# Designing a nanobody against THEM4

The nanobody covers a patch of beta strands and a short loop on THEM4, an acyl-coenzyme A thioesterase from Lachnospiraceae. This surface mixes acidic, aromatic and basic side chains.

Target sequence: MTEKVQFKHCFVCGPENPIGLHVPIEEGDKKAWCRWTAGEDFAGYTNVLHGGIMASIMDDLMAHATYSLGIEVVTAHLEMDYKSPAYIGDELDCEAHVTDVGKGRSMRLEGTIYCGDRLVVQARSVMVIVAHFGEDKK

Starting nanobody: QVQLQESGGGLVQAGGSLRLSCAASGYLLSFSRVGWYRQAPGKEREFVAAIYVSGSTEYADSVKGRFTISRDNAKNTVYLQMNSLKPEDTAVYYCAAGRFANPRREYWGQGTQVTVSS

Numbering is sequential along each chain rather than by an antibody scheme. All structures and rankings here come from computer prediction, not laboratory measurement. Each variant is built from and compared with the parent sequence, meaning the best design so far. Mutations are always in the binder.

## 1. Positions 100 and 102

Problem: In CDR3, F100 rests against target K31, W33 and E95, and N102 hydrogen-bonds to target D93. What follows from F to K at position 100 and N to K at position 102?

Solution: The variant ranks lower and cannot be placed reliably on the target. Losing a hydrophobic side chain beside W33 may hurt, but either mutation could be responsible.

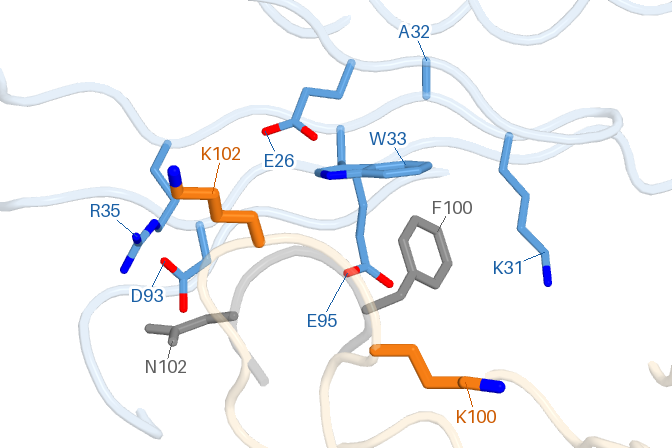
F to K at position 100 and N to K at position 102, overlaid on the parent pose near target K31, W33, D93 and E95, with old side chains gray, new ones orange and target residues blue. These views use one predicted model apiece and draw its polar contacts as dashes; some don't hold up in repeat predictions, and the text doesn't count them.

## 2. Position 99

Problem: R99 in CDR3 forms salt bridges with target D93 and D117, hydrogen-bonds to the G116 backbone, and lies against E95 and Y114. How does R to N at position 99 fare?

Solution: It ranks lower, with an uncertain binding geometry. Short, neutral asparagine probably cannot replace arginine's reach between the acidic residues.

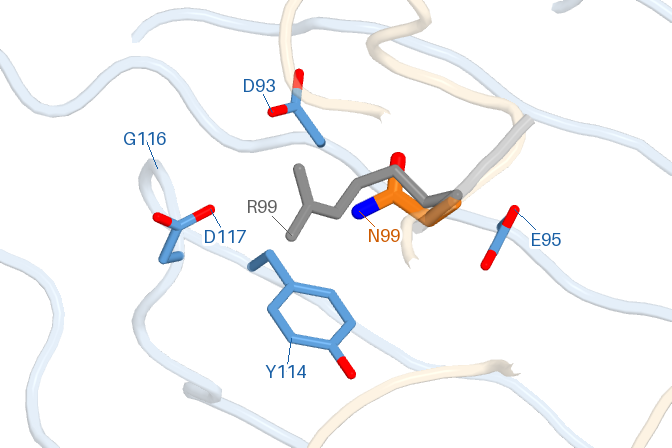
R to N at position 99, near target D93, Y114, G116 and D117.

## 3. Positions 53 and 58

Problem: In CDR2, V53 grazes target T112, Y114, L119 and Q122, while E58 forms a salt bridge with target K31. What happens with V to N at position 53 and E to D at position 58?

Solution: This pair ranks lower. No dependable placement emerges, so the contacts cannot explain why.

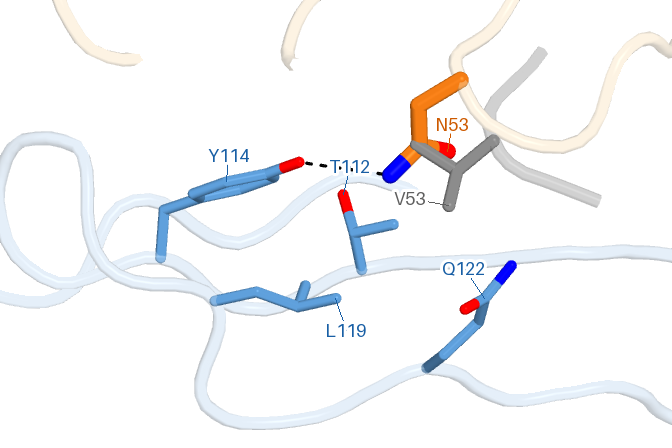
V to N at position 53, near target T112, Y114, L119 and Q122.

## 4. Positions 99 and 101

Problem: R99 links target D93 and D117. Nearby in CDR3, A101 touches target W33, and its backbone hydrogen-bonds to E95. What do R to V at position 99 and A to I at position 101 do?

Solution: The result ranks lower, and its orientation is unresolved. Lost charge at 99 and added bulk at 101 are both plausible causes.

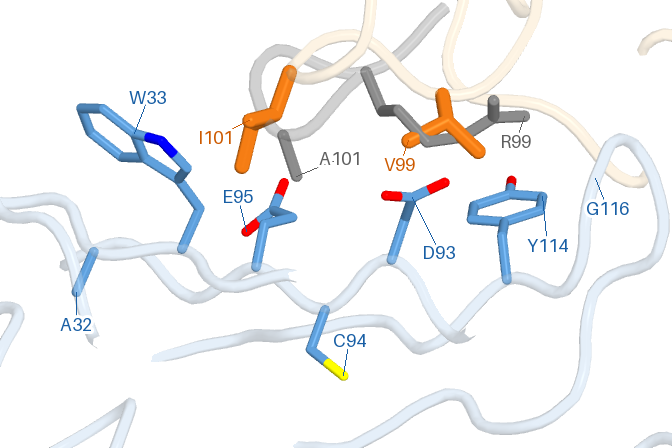
R to V at position 99 and A to I at position 101, near target W33, D93, E95 and Y114.

## 5. Positions 29 and 100

Problem: L29 in CDR1 makes no lasting contact, while F100 lies against target K31, W33 and E95. What comes of L to E at position 29 and F to I at position 100?

Solution: The variant ranks far higher and becomes the parent sequence. E29 makes a backbone hydrogen bond to target Y114, and I100 keeps phenylalanine's contacts, including a backbone hydrogen bond to E95. Binder S30 replaces Y27 against target D117, binder S32 gains a hydrogen bond to E95, and R99 loses its packing against D93 while keeping the salt bridge. CDR1 may be settling more favorably, though neither mutation is tested alone.

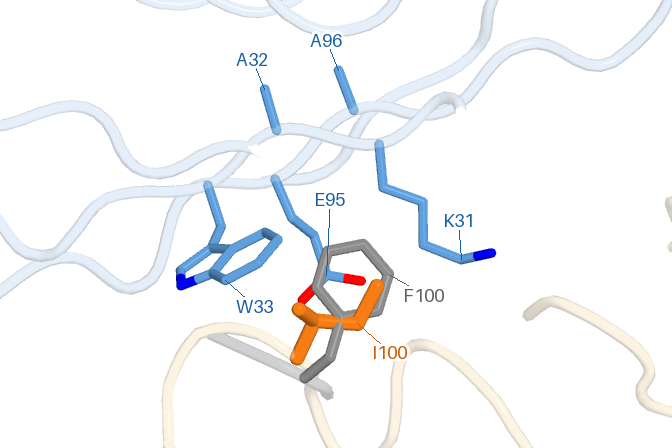
F to I at position 100, near target K31, W33 and E95.

## 6. Position 104

Problem: R104 in CDR3 has no consistent target partner in the parent sequence. What does R to E at position 104 do?

Solution: The ranking is essentially unchanged, and the parent sequence stays. E104 also finds no stable partner, which may be why reversing the charge matters little here.

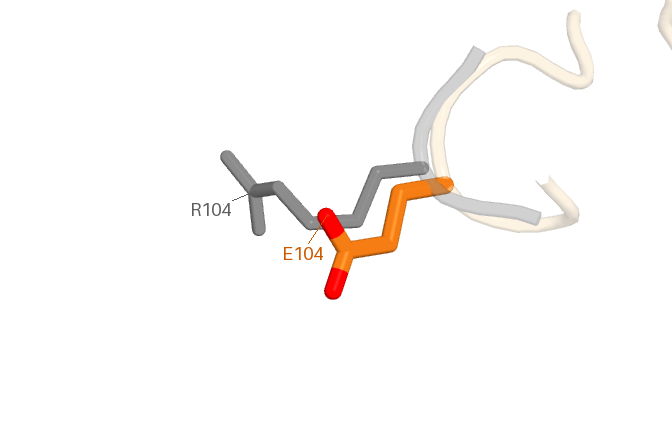
R to E at position 104, with no target residue close enough to show.

## 7. Position 101

Problem: A101 now sits against target W33 and D93, its backbone bonded to E95. How does A to F at position 101 compare?

Solution: Phenylalanine ranks lower. It keeps these contacts and reaches target R35, but binder N102 loses its hydrogen bond to D93, and binder E58 its salt bridge to K31. Accommodating the ring probably shifts the binder.

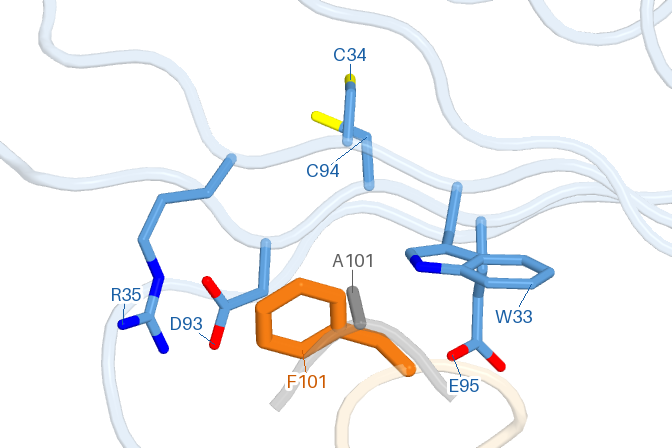
A to F at position 101, near target W33, R35, D93 and E95.

## 8. Position 101

Problem: Alanine's methyl group touches target W33 and D93, close to acidic E95. What is the effect of A to K at position 101?

Solution: The variant ranks lower. K101 retains only the W33 contact, losing the backbone bond to E95. Binder E58, R99 and N102 lose their bonds to target K31, D117 and D93, respectively. Lysine's size seems to outweigh any attraction to the acids.

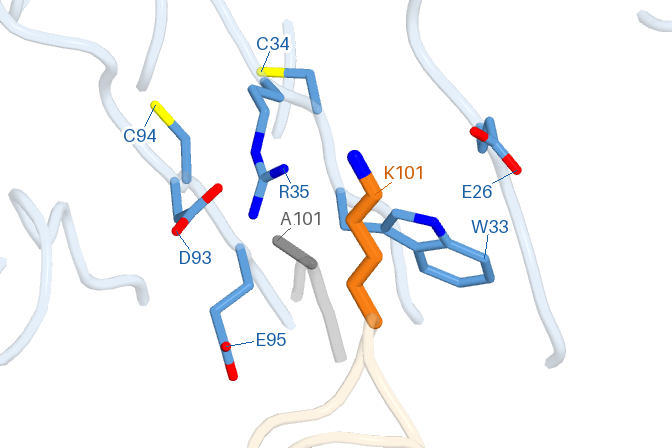
A to K at position 101, near target W33, D93 and E95.

## 9. Positions 30 and 99

Problem: S30 in CDR1 touches target D117, while R99 engages target D93, Y114, G116 and D117. Where do S to F at position 30 and R to F at position 99 leave the design?

Solution: It ranks far lower. F30 still touches D117, but F99 keeps only Y114. Despite new contacts elsewhere, losing arginine's salt bridges and hydrogen bond is a likely cause, and F30 may contribute.

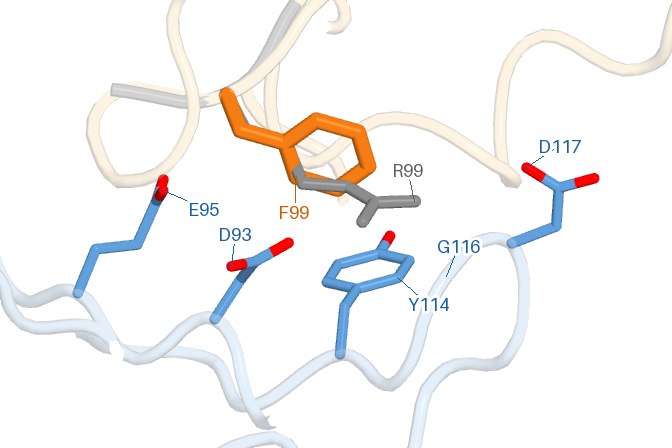
R to F at position 99, near target D93, Y114, G116 and D117.

## 10. Positions 31 and 32

Problem: In CDR1, the F31 backbone hydrogen-bonds to target Y114, and S32 to target E95. What happens with F to W at position 31 and S to L at position 32?

Solution: This variant ranks far lower, and the prediction settles on no clear arrangement. Leucine lacks serine's hydroxyl and both replacements are larger, so lost hydrogen bonding or crowding could be involved.

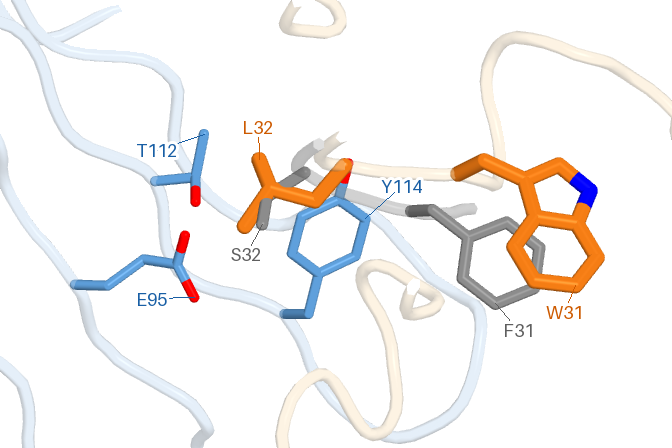
F to W at position 31 and S to L at position 32, overlaid on the parent pose near target E95, T112 and Y114.

## 11. Position 102

Problem: N102 in CDR3 touches and hydrogen-bonds to target D93. How does N to R at position 102 fare?

Solution: Arginine ranks higher and enters the parent sequence. It forms salt bridges with target E91 and D93 and lies against the similarly charged R35. Binder I100 and P103 gain contacts with target H97 and W33, respectively, while binder E58 loses its salt bridge. Pairing with the acids apparently outweighs that loss and any repulsion from R35.

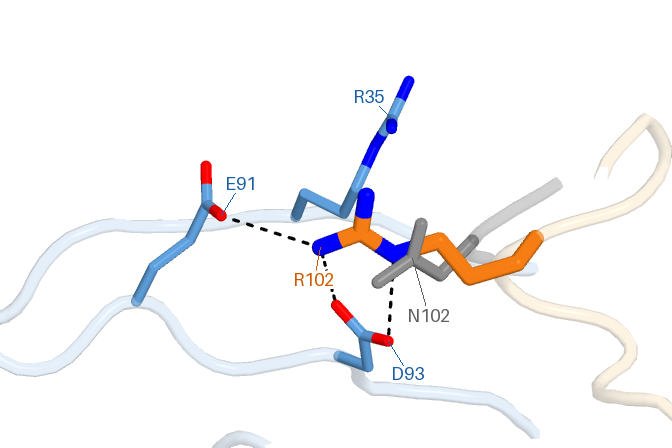
N to R at position 102, near target R35, E91 and D93.

## 12. Positions 30 and 104

Problem: S30 rests against target D117, and R104 lacks a regular partner. What follows from S to R at position 30 and R to E at position 104?

Solution: The pair ranks higher, and both mutations carry forward. R30 forms a salt bridge with D117, and E104 with target R35, although binder R102 loses its bridge to E91. The mutation at 104 makes little difference in variant 6, which points toward R30. However, the parent sequence has changed and E104 now has a partner, so either or both may help.

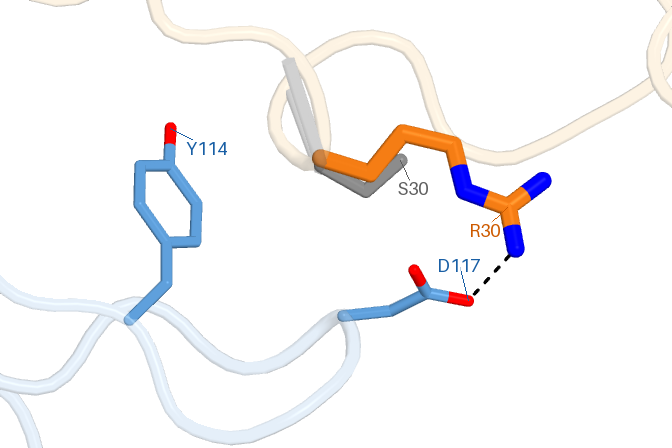
S to R at position 30, near target Y114 and D117.

## 13. Positions 101 and 102

Problem: The A101 backbone bonds to target E95, while R102 touches target R35 and pairs with D93. What do A to P at position 101 and R to V at position 102 do?

Solution: Together they rank far lower. P101 touches W33 and D93 but loses the E95 bond, as expected for a residue without a backbone NH. V102 touches D93 without a salt bridge. Either loss could explain the drop.

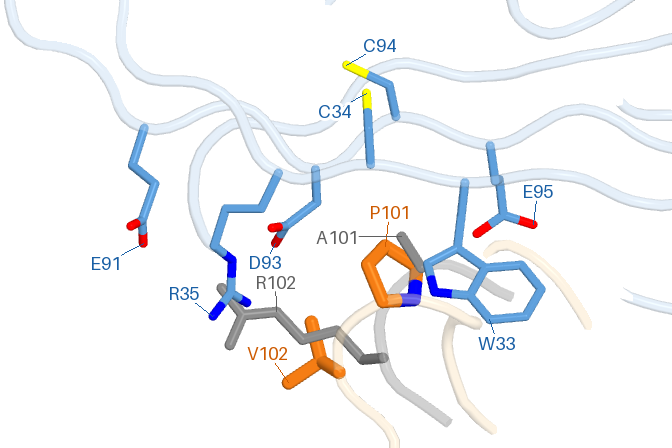
A to P at position 101 and R to V at position 102, near target W33, R35, D93 and E95.

## 14. Positions 32 and 101

Problem: S32 and the A101 backbone both hydrogen-bond to target E95. What comes of S to D at position 32 and A to I at position 101?

Solution: The design ranks far lower. D32 touches target Y114 but brings negative charge beside E95, while I101 still meets W33 and D93. Binder positions 32, 100 and 101 all lose their hydrogen bonds to E95, and R99 loses its D117 bridge. Repulsion and crowding may both contribute.

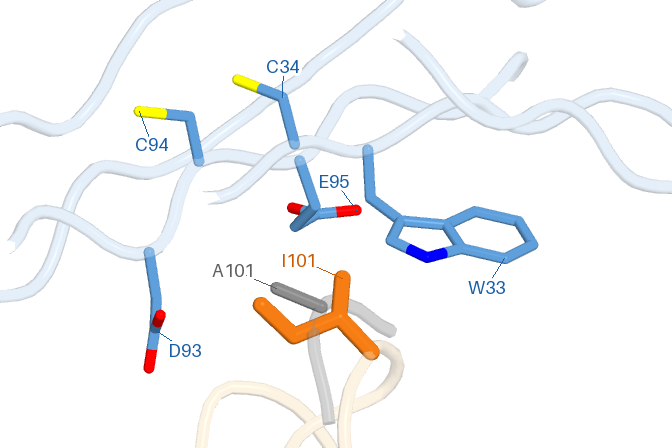
A to I at position 101, near target W33, D93 and E95.

## 15. Position 99

Problem: R99 pairs with target D93 and D117, bonds to the G116 backbone and lies against Y114. How does R to Y at position 99 compare?

Solution: Tyrosine ranks far lower. Of these contacts only Y114 remains, and binder I100 and P103 lose touch with target H97 and W33, respectively. As with asparagine, valine and phenylalanine, the missing feature is probably a long, positively charged side chain.

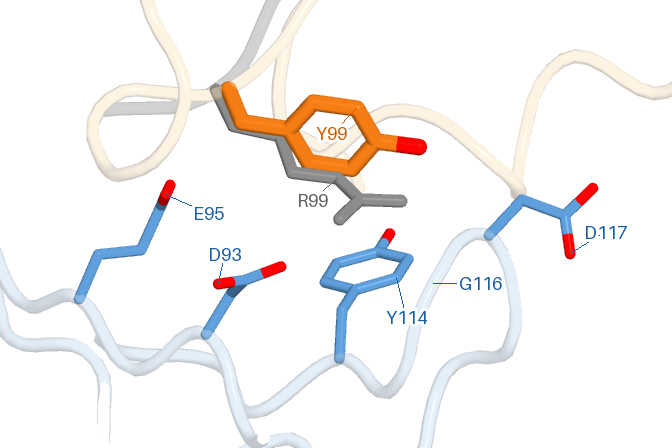
R to Y at position 99, near target D93, Y114, G116 and D117.

## The resulting design

Variant 12 is the best overall. It ranks far higher than the start and has a confidently predicted interface. It carries L to E at position 29, S to R at position 30, F to I at position 100, N to R at position 102 and R to E at position 104.

Final sequence: QVQLQESGGGLVQAGGSLRLSCAASGYLERFSRVGWYRQAPGKEREFVAAIYVSGSTEYADSVKGRFTISRDNAKNTVYLQMNSLKPEDTAVYYCAAGRIARPEREYWGQGTQVTVSS

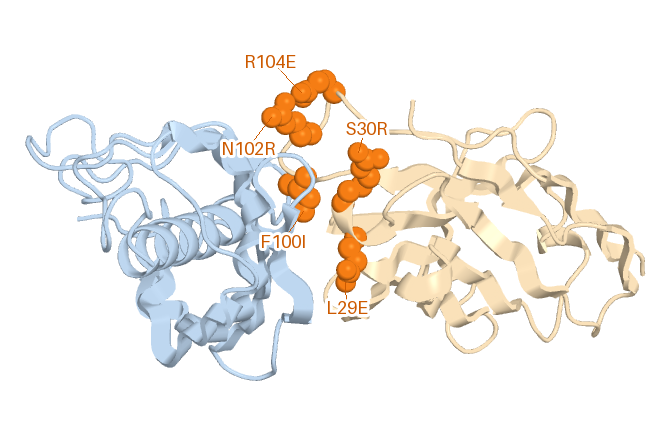
The final complex, with the target pale blue, the binder pale orange and side chains that differ from the start as orange spheres.

## What this target wants

The predictions favor a CDR3 that brings arginines to the target's acids: R99 between D93 and D117, and R102 beside D93. Between them, they favor hydrophobic isoleucine at 100 and small alanine at 101, both touching target W33 and bonding to E95 through the backbone.

Around this core, the favored design places binder E29 at target Y114, R30 at D117, a small polar S32 at E95 and E104 at R35. The gains involving positions 29, 30, 100 and 104 come from paired mutations, so individual credit is uncertain. In CDR2, Y52 meets target H97, and S54 and S56 hydrogen-bond to target E110, though no variant tests them.

The predictions disfavor neutral replacements at 99 and larger side chains at 101. With less certainty, they also argue against proline at 101, and against bulk or negative charge at 32, where the hydrogen bonds to target E95 are at risk.